# Fitting a minibinder to an alpha fucosidase A-like domain

The starting design is a 79-residue minibinder that lays its first helix across its target and pairs its first strand with the edge of a target sheet. The target is an alpha fucosidase A-like C-terminal domain-containing protein from Streptomyces.

Target sequence: MTEWLLQSQHDELHLLPALPSQLPDGSVRGLLARGGFEVDISWRGGALGEARLTARAGGPARLRTAKEVRVTSGDAPVPTTRPEPGVTAFTANAGATYLVRPA

Starting binder: DPSDEPDDEEDLLELLKLFRLLIRILRKSMKRYNSGSEVTLELTVSEAVFEIARRIFERFDIPFYREGNTLIIIFRPPQ

Structure prediction before any mutation:
Amino acid sequence: MTEWLLQSQHDELHLLPALPSQLPDGSVRGLLARGGFEVDISWRGGALGEARLTARAGGPARLRTAKEVRVTSGDAPVPTTRPEPGVTAFTANAGATYLVRPA
Amino acid sequence: DPSDEPDDEEDLLELLKLFRLLIRILRKSMKRYNSGSEVTLELTVSEAVFEIARRIFERFDIPFYREGNTLIIIFRPPQ
């Protein structure tokens, strides 16, 4: 079964893995994901608009997205790495909120 | 889309399957966490899509609202 808004496995968050073409614009708030993340996602034109990750526990975060993203917290850039194509990685502080937007 | 009209019966059936699948996935995910947190879904939909969604969400007793072209659905965790 394919989740179309969010998949979380292997300590990785895959945002919008299979968004249906019939629903090109929307948002979801309050998803809970592996690693202690609360996730809000918005999309427009069938593509990621913005995601917000709130780290309850903190720790490593790996984001898989269709297009390159940039990560900020408190309007400041967050240091990230690209361990493999389509994946952006960073370390989240417990209680912090991270904004993920197309680069 | 001006062509989302009634000659698309297969598209309407696919949307019905899509919404049923959505309900199953979200309920399963929320049951796994049992956190007490609501999940709110907002979708921009046509009138035809809204009518399909309305029937499904009413059948599953899931609260929903309409604001213009936006369908708002609220999934609450099981207790």

Along the binder's helix, L15 rests against target Q22, L18 against P20 and L23, L22 against W4, and L21 and I25 against M1. Binder T40, E42 and T44 form backbone hydrogen bonds with target R29, S27 and D25. Between them, binder L41 meets target V28, and L43 meets target L23 and W43.

All structures are models, and each change's effect on binding is computed, not measured. Each round modifies the reference, the best design so far.

## Round 1

How does L22→F in the binder's helix affect binding?

Predicted affinity is lower, and the reference stays. Leucine rests against target W4, whereas phenylalanine finds no lasting partner, and binder I25 loses target M1. The larger ring may fit this space poorly.

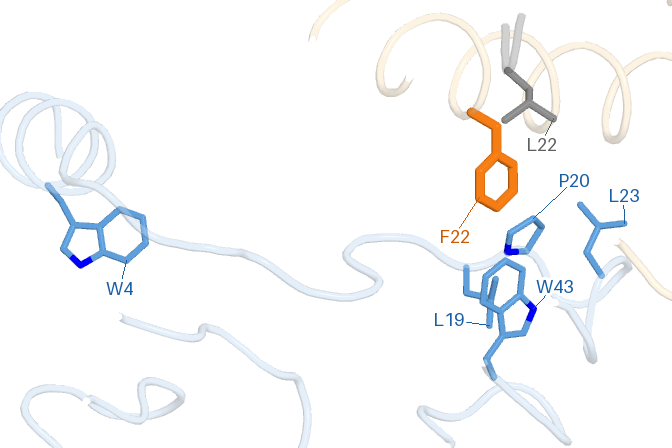
L22→F near target W4, P20 and L23, with the old side chain gray, the new one orange and target residues blue. These views use one predicted model apiece and draw its polar contacts as dashes; the text counts only contacts that most of the models share.

## Round 2

What follows from L26→K in the helix together with L41→Y in the first strand?

Predicted binding is much weaker, so both are dropped. In the reference, L26 grazes target L31 and L41 sits against target V28. The variant cannot be placed reliably on the target. Added charge or bulk at a nonpolar surface could be responsible, but the two effects cannot be separated.

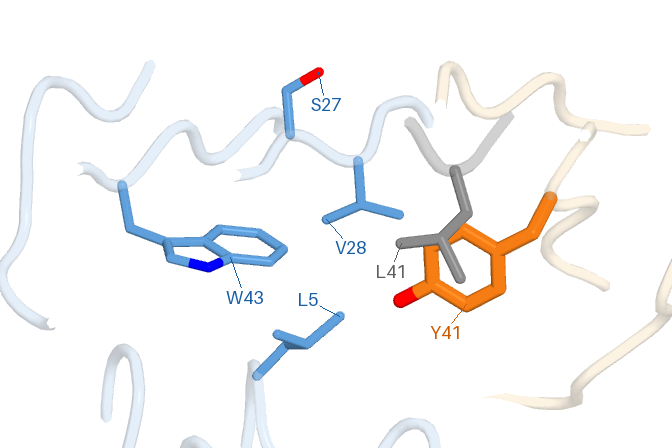
L41→Y with target L5, S27, V28 and W43.

## Round 3

What does Y33→G do in the loop after the binder's helix?

It lowers predicted affinity and is discarded. Tyrosine lies against target L32 and A33, while glycine keeps no stable contact. Removing the ring probably costs contact surface and may also loosen the loop.

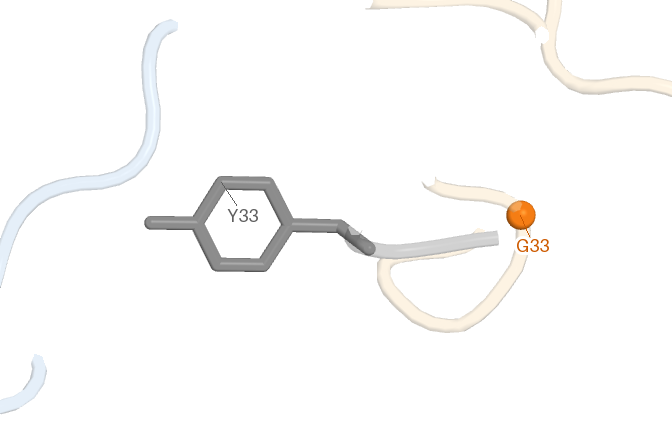
Y33→G, with the old binder superimposed on the new pose.

## Round 4

How does the binder fare with I25→E in the helix and F75→V in the third strand?

Predicted affinity is about the same, and the reference stands. Position 25 gives up target M1, while position 75 has no persistent target contact in either form. Binder N34 gains hydrogen bonds to the backbone of target G30 and L32, but binder L15 loses target Q22 and L43 loses target W43. Gains and losses may cancel.

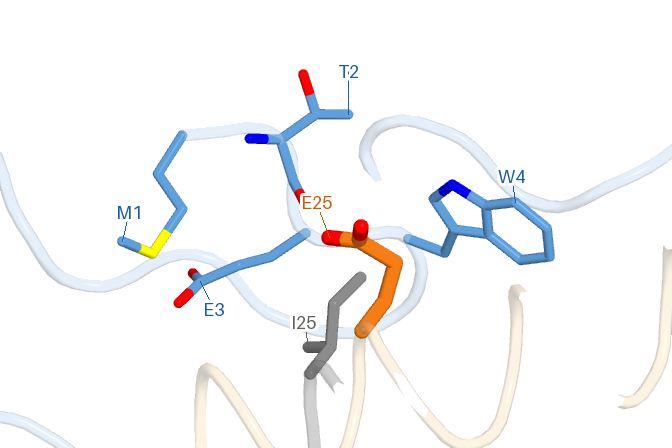
I25→E beside target M1, T2, E3 and W4.

## Round 5

What happens with L18→Y in the helix?

Predicted binding is stronger, and this design becomes the reference. Leucine touches target P20 and L23; tyrosine keeps P20 and reaches W4. Aromatic rings pair well with proline and tryptophan, which may explain the gain. Binder L15 also picks up target L23, and binder D11 gains a backbone hydrogen bond with target Q22.

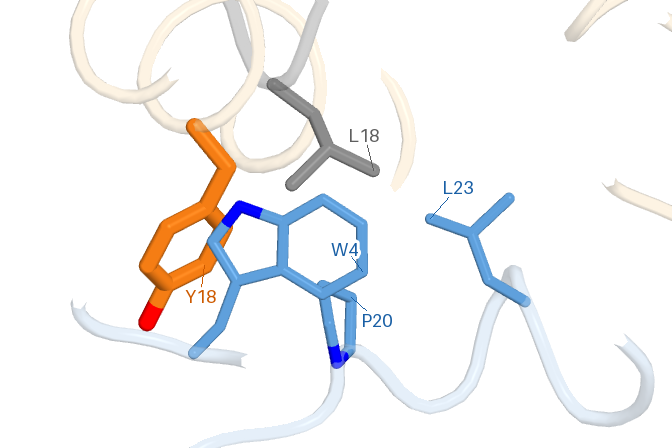
L18→Y among target W4, P20 and L23.

## Round 6

What comes of combining Y18→L with V39→T in the first strand?

Predicted affinity is far lower, so Y18 and V39 remain. Leucine keeps target P20 but loses W4, binder L15 and F19 lose target L23, and the D11 bond disappears. Threonine retains valine's contact with target L31 and adds a hydrogen bond to the G30 backbone. Undoing round 5 probably contributes, although threonine may carry its own cost.

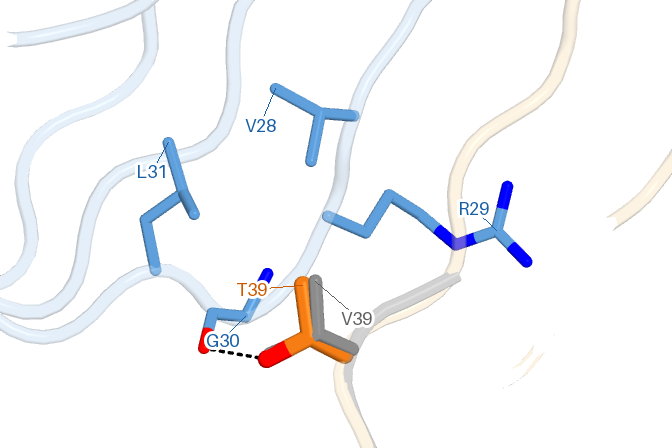
V39→T beside target V28, R29, G30 and L31.

## Round 7

How do I25→H in the helix and T40→W in the first strand affect the design?

The pair gives higher predicted affinity and joins Y18 in the reference. Position 25 shifts from target M1 to E3. Tryptophan preserves the backbone bond to target R29 and also lies against that residue, as aromatic rings often do with arginine. Binder Y18 gains a backbone hydrogen bond with target W4. Neither change can be credited alone.

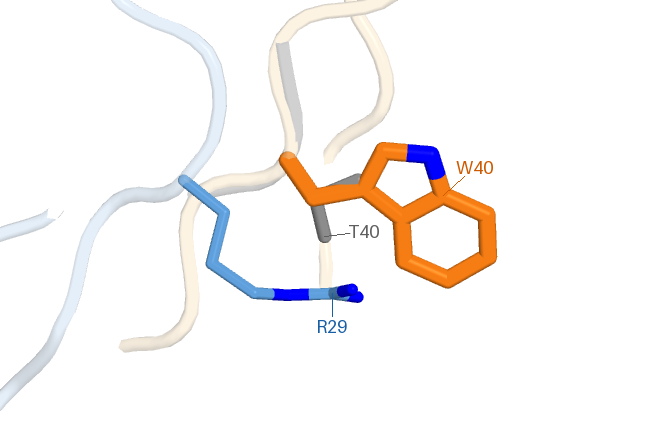
T40→W next to target R29.

## Round 8

What is the effect of Y18→R with V45→K, in the loop after the first strand?

Much weaker binding is predicted, and neither is kept. Arginine still touches target P20 but lacks tyrosine's bond with W4. V45 only brushes target L23, whereas lysine meets P24. Losing the ring is a plausible cause, as is bringing two positive charges to a largely nonpolar patch.

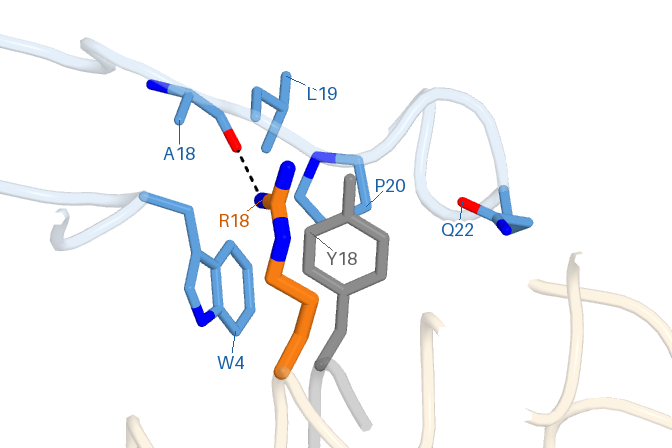
Y18→R near target W4, P20 and Q22.

## Round 9

Where does S29→N in the helix leave the binder?

Predicted affinity is higher, and N29 enters the reference. Serine hardly reaches target L32, while the longer asparagine hydrogen-bonds to target E3. Binder Y33 gains a bond to the backbone of target L32, though Y18 loses its bond with target W4. The amide seems to have suitable reach for this polar spot.

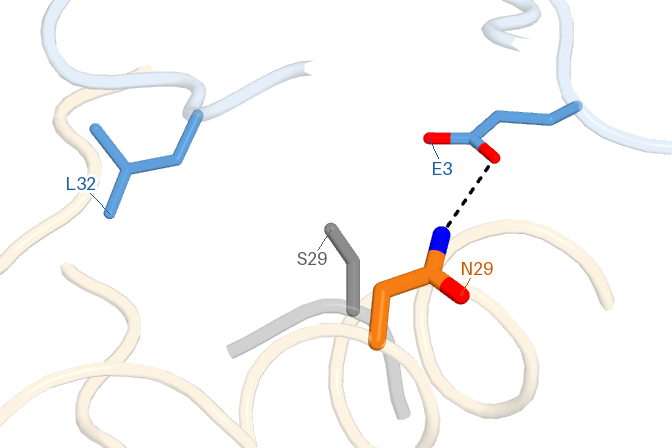
S29→N with target E3 and L32.

## Round 10

What does H25→E do in the helix?

Predicted binding weakens, so histidine stays. It only skims target T2 and E3, whereas glutamate presses against E3, bringing two negative charges together. Binder N29 trades target E3 for the L32 backbone, Y33 loses its hydrogen bond, and Y18 loses target W4. Repulsion may be shifting the helix.

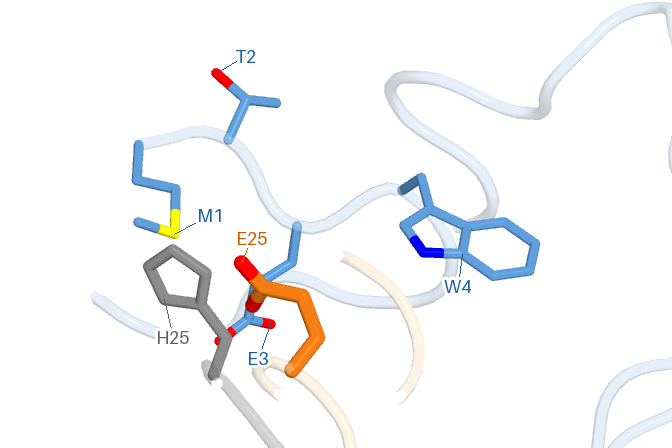
H25→E beside target M1, T2, E3 and W4.

## Round 11

How does the binder respond to V39→T and W40→I together?

Its predicted affinity is lower, and the reference holds. Threonine exchanges valine's contact with target L31 for a hydrogen bond to the G30 backbone. Isoleucine keeps the backbone bond to target R29 but no longer rests against it. The hydrogen bonds gained in round 9 also vanish. This round alone cannot divide the cost between the changes.

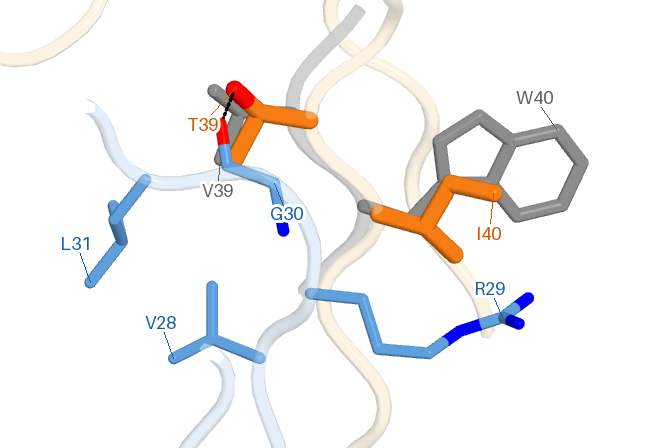
V39→T and W40→I along target V28, R29, G30 and L31.

## Round 12

What results from pairing H25→E with V39→T?

Weaker binding is predicted, and both are set aside. Glutamate touches target M1 and again sits near the like charge of E3, while threonine again swaps target L31 for a bond to G30. Binder N29 and Y33 form different hydrogen bonds, which apparently fail to compensate.

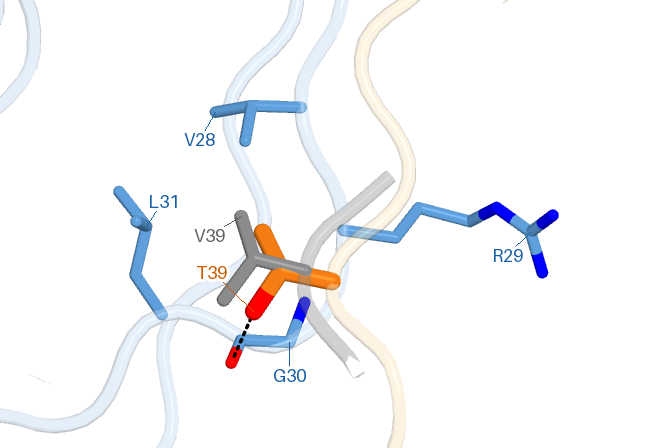
V39→T near target G30 and L31.

## Round 13

What happens when the helix carries L15→K and H25→N?

Predicted affinity drops sharply, leaving the reference in place. L15 covers target P20, Q22 and L23, but lysine keeps only Q22. Asparagine replaces histidine's faint contacts with a bond to the backbone of target T2, while binder D11, N29 and Y33 lose their hydrogen bonds. Reduced nonpolar contact at position 15 may matter, though it is not tested alone.

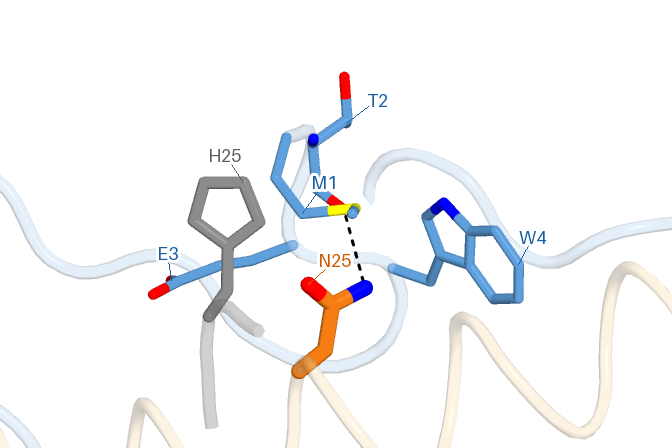
H25→N with target M1, T2, E3 and W4.

## Round 14

What does W40→I do by itself?

Predicted binding is essentially unchanged, and the reference keeps W40. The backbone bond to target R29 survives while tryptophan's additional contact goes, so the ring appears dispensable. This points to V39→T as the likelier cost in round 11, perhaps because a hydroxyl suits target L31 less well than a methyl group.

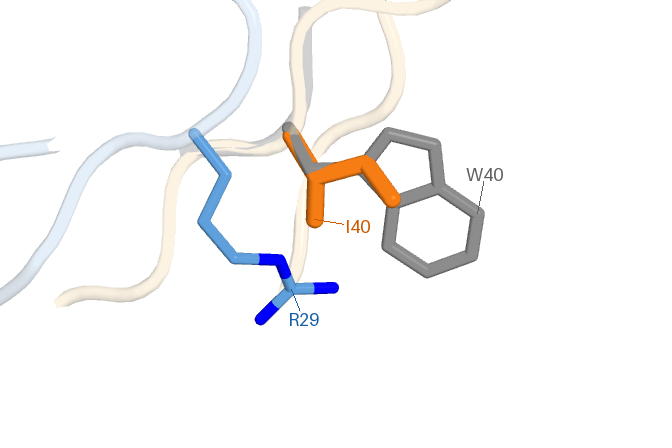
W40→I next to target R29.

## Round 15

How does Y33→F in the loop affect binding?

Predicted affinity is lower, so tyrosine is retained. Phenylalanine touches target L32, A33 and R34 but lacks the hydrogen bond to the L32 backbone. Binder N29 also loses target E3, and V39 loses target L31. The hydroxyl may help position this end of the interface.

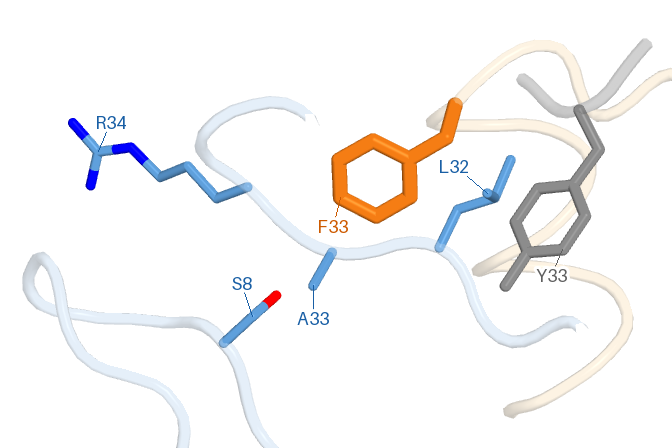
Y33→F near target L32, A33 and R34, with the old binder superimposed on the new pose.

## Round 16

What does L22→F do in the present reference?

Predicted binding is weaker, as in round 1, and leucine stays. This time phenylalanine keeps target W4 and adds L5, so the contacts do not explain the loss.

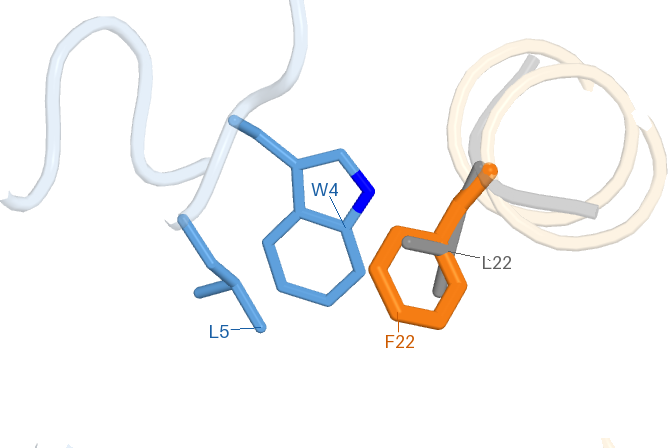
L22→F beside target W4 and L5.

## What this target wants

The best design is the reference from round 9. It carries L18→Y, I25→H, S29→N and T40→W, and its predicted binding is far stronger than the starting design's, with a confidently modelled interface.

Final binder: DPSDEPDDEEDLLELLKYFRLLIRHLRKNMKRYNSGSEVWLELTVSEAVFEIARRIFERFDIPFYREGNTLIIIFRPPQ

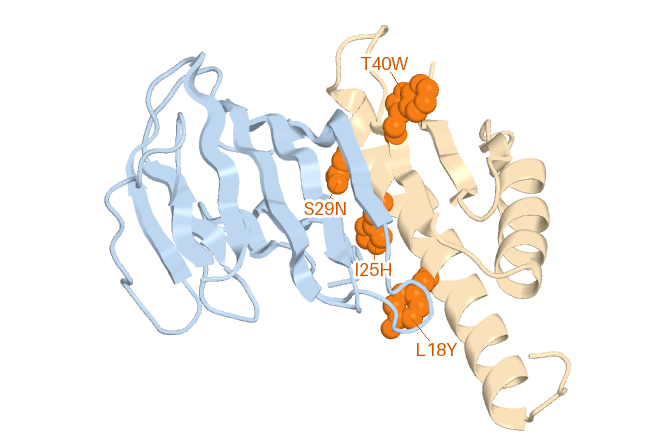
The final complex, with the target pale blue, the binder pale orange and side chains that differ from the start as orange spheres.

The predictions favor a helix that covers target W4, P20 and L23 with L15, F19, tyrosine at 18 and leucine at 22. Further along, they favor asparagine at 29, bonding to target E3, and tyrosine at 33, bonding to the backbone of target L32.

In the modelled strand, binder positions 40, 42 and 44 pair with the target through their backbones, and position 40 accepts tryptophan or isoleucine. Nonpolar V39, L41 and L43 cover target L31, V28, W4, L23 and W43.

The predictions disfavor phenylalanine at 22, glycine or phenylalanine at 33, and glutamate in place of H25 beside target E3. Positive charges at 15, 18, 26 or 45, threonine at 39 and tyrosine at 41 also look unfavorable, although that evidence comes only from paired changes.